# Editing a minibinder against a PTS EIIB type-3 domain

Target, a PTS EIIB type-3 domain-containing protein from Microbacteriaceae: MTTVALVCVAGVSGTFLARRMRESDPSLTVTVSSVTDLASAVRGADVILVAPQLATELPMIERQAGGLPVVVLPANAYGPGGSESAVHAVHDLVARGPLAYRETTSLTESKE

Starting binder, 74 residues: NMLNRLKKEFKELIKKVKKRYEKLGGEDEKIQKKIIEFEQIYEALEEIEDESYEEIVKMLIKRARKILKILMNQ

Predicted complex (target, then binder):
Amino acid sequence: MTTVALVCVAGVSGTFLARRMRESDPSLTVTVSSVTDLASAVRGADVILVAPQLATELPMIERQAGGLPVVVLPANAYGPGGSESAVHAVHDLVARGPLAYRETTSLTESKE
Amino acid sequence: NMLNRLKKEFKELIKKVKKRYEKLGGEDEKIQKKIIEFEQIYEALEEIEDESYEEIVKMLIKRARKILKILMNQ
């Protein structure tokens, strides 16, 4: 179960996108918040999706994310096809992130 | 058919917000971003016939009305 934190400019817009994402991939847990509630959004999330209008805030968002994967959504994220693109971005992050790689340097490295 | 009426109301409200925003000079980046989001959402809504979306559209209308009220007070 992957928990996605969707950070957007207007919270209700994120509610629309989150619903479309859940319809596209029912296995996702999608939470919605504005950038002003970012600390809340980060708690419990596995990945963070950022609305395209917040691209300039990415350094601050990454800093608050504490190492969680963060990606900025495509420019038309709320429009037709946007939910499928968002779900794709989540799958890509999970496939490349710590969960998919099994980063275990201390476990594997120390037992020669 | 309530969903279709709500969608039309949202579209007209976006037009009002955009018109007022442009009349004021169109230089508030936060408002511009919200307008862009609303326009994208409306485009996606055009193909949706699921009446359970009525509540989300009502929330969008409330938000757009709040933005319009802010702009009208400037």

The target site comprised helical residues V12, S13, F16, R19 and R20 and, alongside them, Q53 and the stretch from A75 to P80. The binder laid its second helix across target S13, F16 and Y78, and its third against V12, F16 and R19. All structures and binding outcomes here were computed, not measured. Each design was built on and compared with the incumbent, the best design up to that point.

## 1. A44S

Binder A44, in helix 2, rested against target F16, G79 and P80. The A44S variant was predicted to bind about as strongly. Serine kept the F16 contact and hydrogen-bonded to the backbone of Y78 and G79. Those bonds may only have repaid the cost of stripping water from a hydroxyl. The edit was not kept.

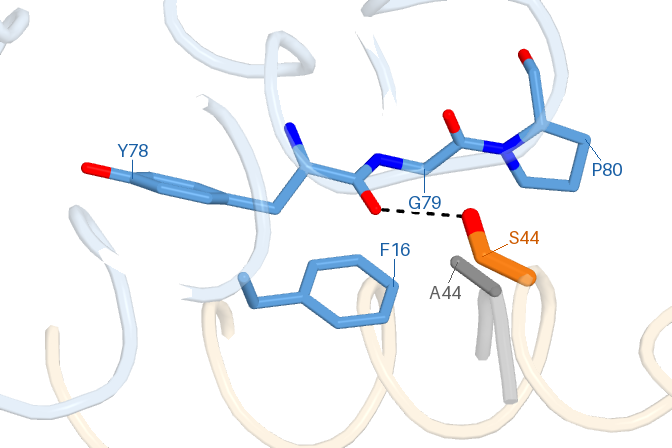
Binder A44S beside target F16, Y78, G79 and P80, with the old side chain gray, the new one orange and target residues blue. Throughout, dashed lines are the polar contacts of just the one model drawn; the description keeps to bonds found in a majority of the models.

## 2. E37I

Binder E37, in helix 2, hydrogen-bonded to target S13 and lay against Y78. Predicted binding was severely impaired by E37I, and the binder could not be placed with confidence. The starting interface may have depended on that hydrogen bond, which isoleucine cannot make.

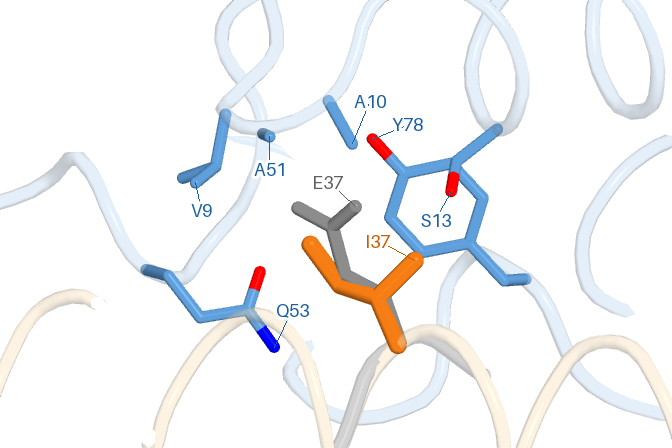
E37I laid onto the incumbent's pose, near target S13, Q53 and Y78.

## 3. F38T

Binder F38, in helix 2, only grazed target S13. The model had the F38T variant binding far worse, with no reliable placement. So slight a contact does not explain the loss; the ring may instead have supported the binder's own helical packing.

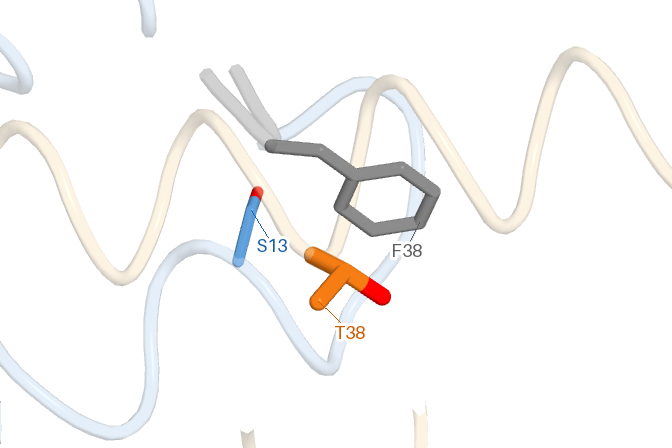
F38T beside target S13.

## 4. K30R, Q40E and E47D

In helix 2, binder K30 brushed target V9, and E47 brushed P80. Q40 lay against N76 and Y78 and hydrogen-bonded to the backbone of A75 and Y78. In silico, the three edits lowered affinity sharply.

R30 still brushed V9, D47 made no lasting contact, and E40 bonded to Q53 instead, while binder K33 lost Q53. Glutamate cannot donate hydrogen bonds as glutamine does, which may have rearranged this edge, but no edit was isolated.

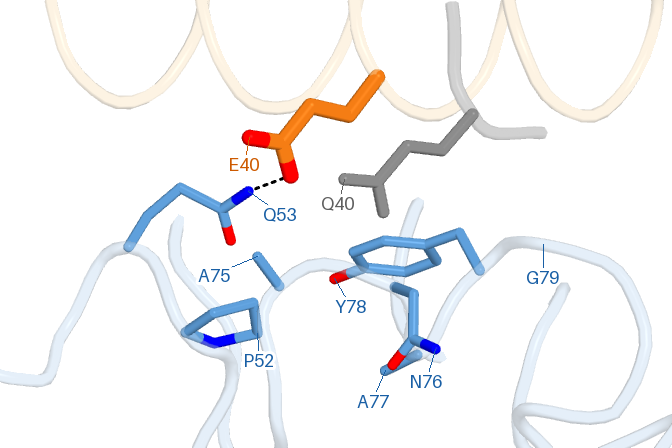
Q40E among target Q53, A75, N76 and Y78.

## 5. N73S

Binder N73, at the end of helix 3, had no persistent contact with the target. N73S appeared neutral in the prediction. Serine also stayed clear of the target, and although binder E37 stopped packing against S13, that carried no evident cost. The starting design remained the incumbent.

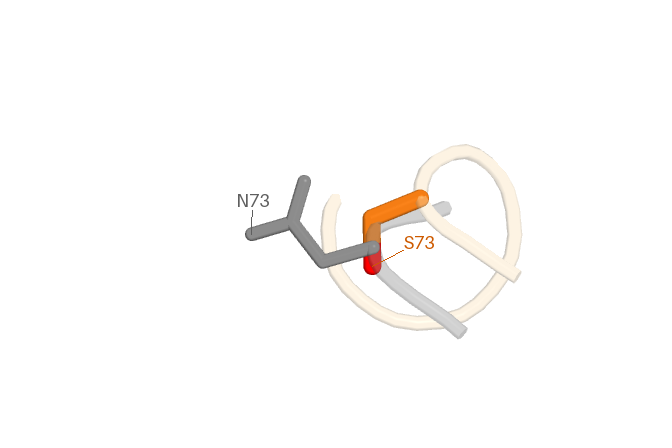
N73S, with no target residue close enough to draw.

## 6. E37D, F38I and M59R

Binder E37 touched target S13 and Y78, F38 grazed S13, and M59, in helix 3, covered V12. The variant was predicted to bind far less strongly, and no credible complex emerged. Aspartate's shorter reach, the loss of the ring at 38 or a charge beside nonpolar V12 could each have contributed.

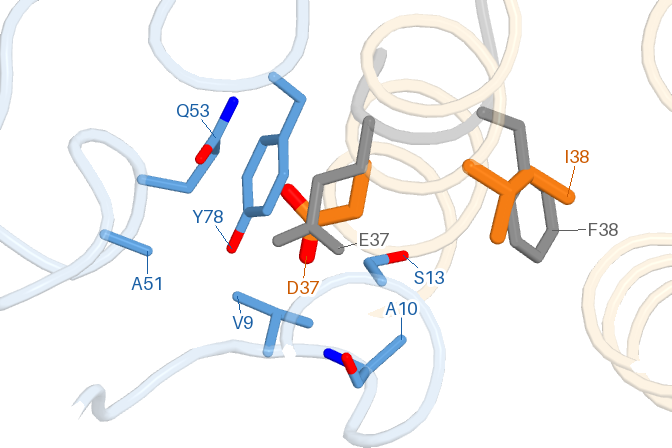
E37D and F38I laid onto the incumbent's pose, near target S13, Q53 and Y78.

## 7. K33A, E37I and Q40G

Binder K33, in helix 2, lay against target V9 and Q53 and bonded to the Q53 backbone. E37 bonded to S13, and Q40 to the backbone of A75 and Y78. Computed binding was greatly impaired, leaving the pose uncertain. The edits removed all these hydrogen bonds, though E37I alone had already been enough for a large drop.

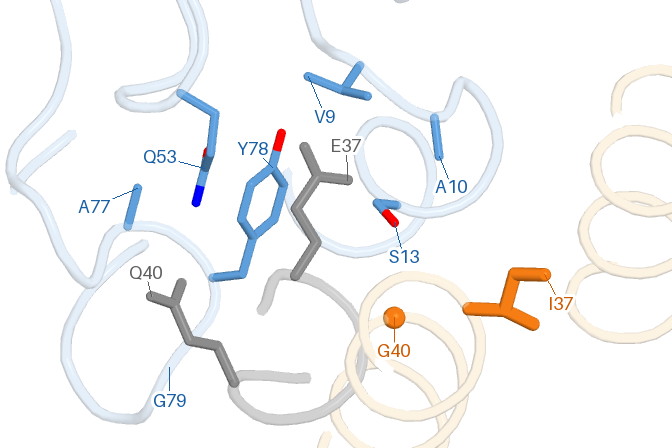
Q40G and E37I laid onto the incumbent's pose, near target S13, Q53 and Y78.

## 8. Q40G

Here only binder Q40 changed, the residue bonded to the backbone of target A75 and Y78. The Q40G variant was modelled as binding much worse, without a dependable pose. Glycine gives up side-chain contacts and tends to loosen a helix, and the starting design apparently had too little support to spare.

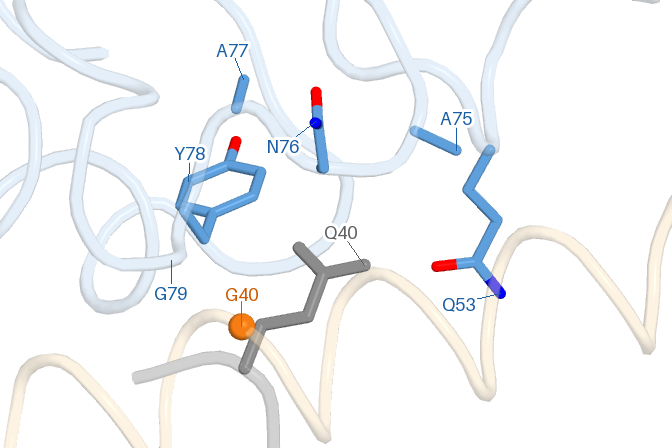
Q40G beside target A75, N76 and Y78.

## 9. K33L, I36E and A44S

Binder K33 contacted target V9 and Q53, I36 in the same helix skimmed Q53, and A44 sat against F16, G79 and P80. In silico, these edits raised affinity, and the variant became the incumbent.

L33 packed against Q53, E36 made no steady contact, and S44 again bonded to the backbone of Y78 and G79. Since A44S alone had been neutral, the gain presumably required one or both of the other edits, perhaps working with the serine.

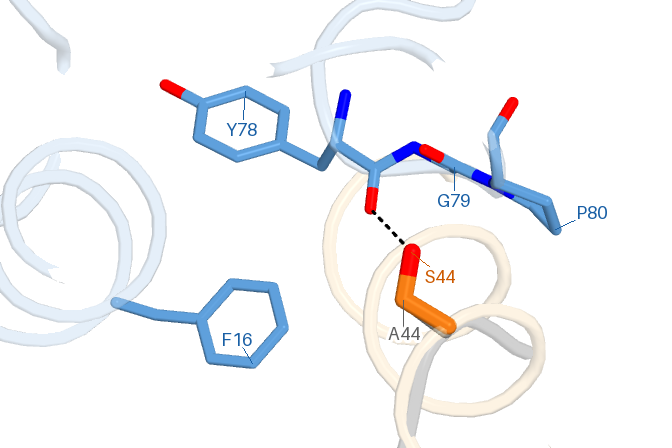
A44S beside target F16, Y78, G79 and P80.

## 10. L33W, E37A and I41K

Binder L33 touched target Q53, E37 now hydrogen-bonded to both S13 and Y78, and I41 sat among S13, F16 and Y78. The edits appeared to compromise predicted binding severely, and no trustworthy pose remained. Burying lysine between aromatic rings is a plausible cause, but tryptophan's bulk or alanine's small size could also have mattered.

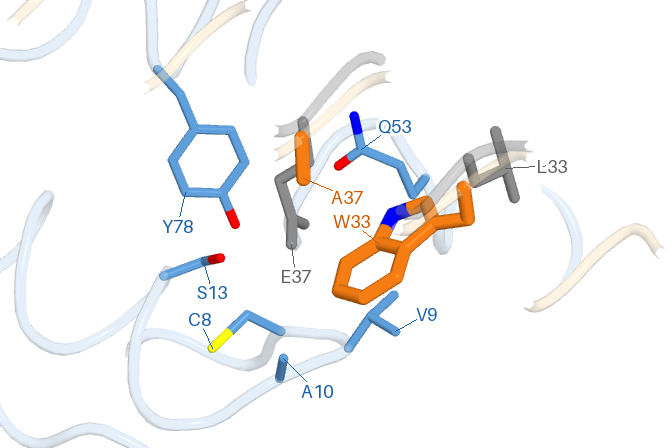
L33W and E37A laid onto the incumbent's pose, near target V9, S13, Q53 and Y78.

## 11. Q40G

In this incumbent, binder Q40 still bonded to the backbone of target A75 and Y78, and lay against N76, Y78 and G79. The Q40G variant was predicted to bind about as strongly and was not kept. Glycine only skimmed Y78, G79 and P80. The same edit had been very costly in design 8, so the incumbent's changes, perhaps the neighboring S44 hydrogen bonds, seem to have made glutamine dispensable.

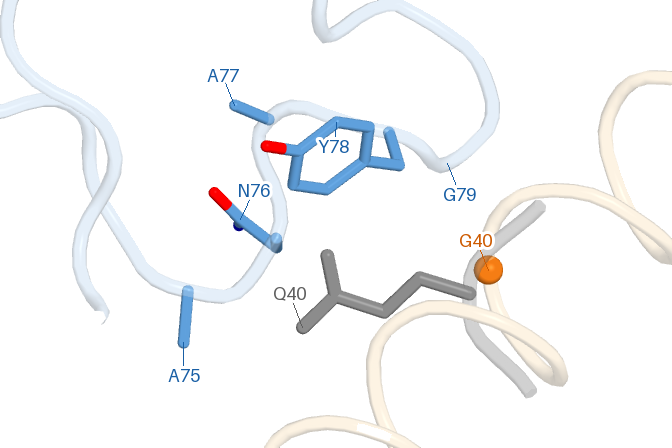
Q40G beside target A75, N76, Y78 and G79.

## 12. R65K

Binder R65, in helix 3, made no sustained contact with the target. Computed binding was essentially unchanged by R65K. Lysine kept the positive charge and likewise stayed off the interface, which probably explains the indifference. The incumbent stood.

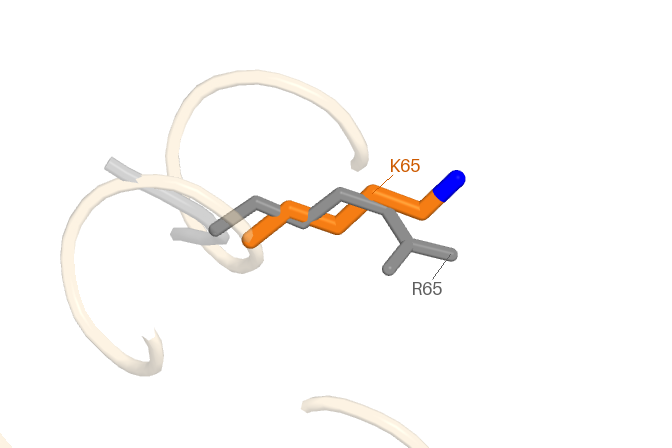
R65K, with no target residue near enough to show.

## 13. Q40M

Binder Q40, with its hydrogen bonds to the target backbone at A75 and Y78, was replaced by a nonpolar side chain of similar length. The model had Q40M binding about the same, so glutamine stayed. Methionine lay along A75, N76, Y78 and G79 without those bonds, again suggesting that this background did not need them.

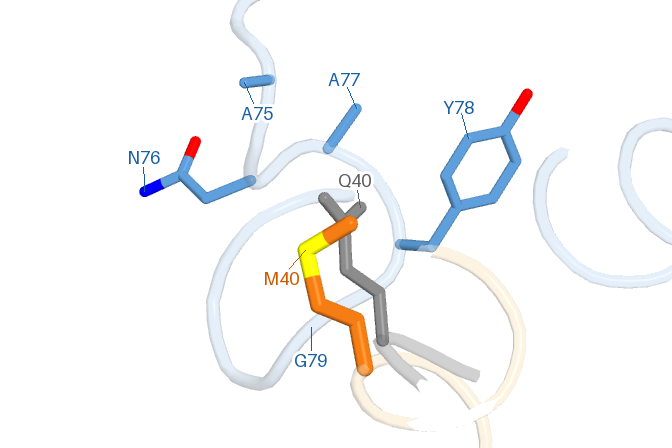
Q40M beside target A75, N76, Y78 and G79.

## 14. L33S

Binder L33 rested against target Q53. In silico, L33S made no real difference to affinity, and leucine was retained. Serine hardly reached Q53, so leucine's packing was probably not the main source of the gain in design 9.

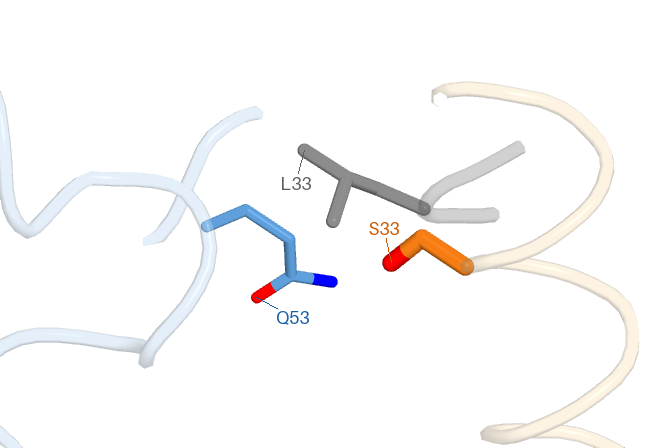
L33S beside target Q53.

## 15. E37I

Binder E37 lay against target S13 and Y78 and hydrogen-bonded to both. In the prediction, E37I appeared to boost binding, and the variant became the incumbent.

Isoleucine packed against P52, Q53, A75 and Y78, binder L33 gained contact with P52, and Q40 lost its bonds to the target backbone. Burying a nonpolar side chain in place of a carboxylate probably paid for the lost bonds. Yet this edit had been very damaging in design 2. Some combination of L33, E36 and S44 apparently let the interface exploit it.

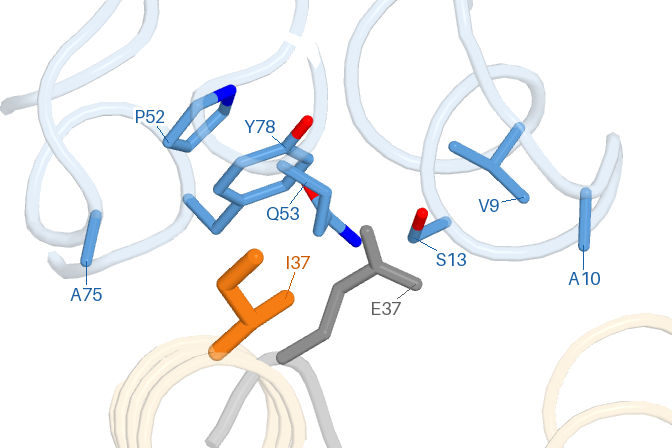
E37I among target S13, P52, Q53, A75 and Y78.

## 16. I37V, S44V and L60V

Binder I37 contacted target P52, Q53, A75 and Y78. S44 touched F16 and bonded to the backbone of Y78 and G79, while L60, in helix 3, covered V12. The variant was predicted to bind far less strongly and had no convincing pose. Valine shortens the reach at 37 and 60 and cannot replace the hydroxyl at 44, but these effects were not separated.

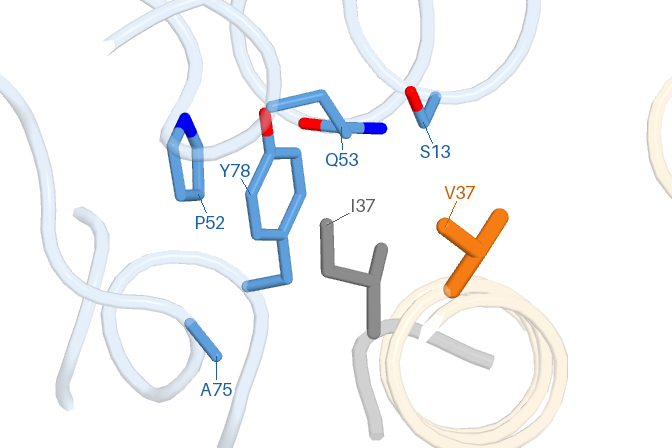
I37V laid onto the incumbent's pose, near target P52, Q53, A75 and Y78.

## 17. E47I

Binder E47, at the end of helix 2, lay against target P80. Predicted binding was heavily impaired by E47I. Isoleucine made no stable contact, L33 and I37 both lost P52, and I37 lost A75, although Q40 regained its bonds to the target backbone. These distant changes suggest that the helix shifted, undoing packing gained in design 15.

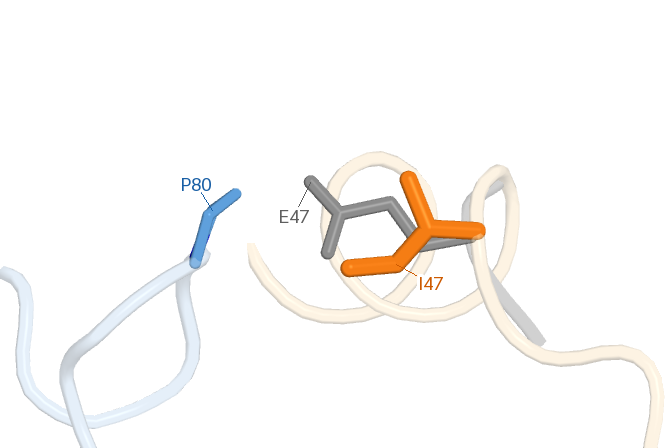
E47I beside target P80.

## The resulting binder

The best design overall was design 15, carrying K33L, I36E, E37I and A44S. It was predicted to bind far better than the start, with a confidently modelled interface.

Final sequence: NMLNRLKKEFKELIKKVKKRYEKLGGEDEKIQLKIEIFEQIYESLEEIEDESYEEIVKMLIKRARKILKILMNQ

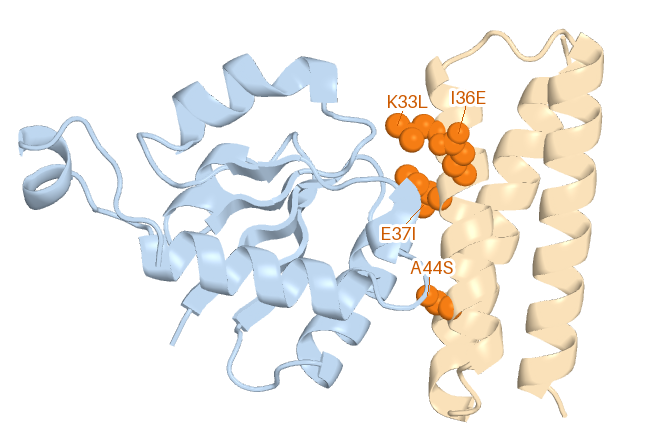
The final complex, with the target pale blue, the binder pale orange and the side chains that differ from the start as orange spheres.

## What this target wants

The predictions favored a largely nonpolar core with polar contacts at its edges. Binder I41, L45, I48, Y53 and I56 surrounded target F16, while M59, L60 and R63 covered V12. Binder D50 and S52 engaged target R19 through a salt bridge and hydrogen bonds. None of these positions was edited alone, so their roles rest mainly on the modelled structure.

Along helix 2, the predictions favored isoleucine at 37, against target P52, A75 and Y78, but only with L33, E36 and S44 in place. Serine at 44 suited the target backbone at Y78 and G79, though it brought no gain alone. Before I37 was introduced, that same background tolerated serine at 33 and glycine or methionine at 40.

The predictions argued for keeping F38 and E47 despite their modest target contacts. They also disfavored combinations that put a new charge at 41 or 59, or valine at 37, 44 and 60. Above all, verdicts at 37 and 40 changed with their neighbors, so a rejected edit can deserve another try once the surrounding interface has changed.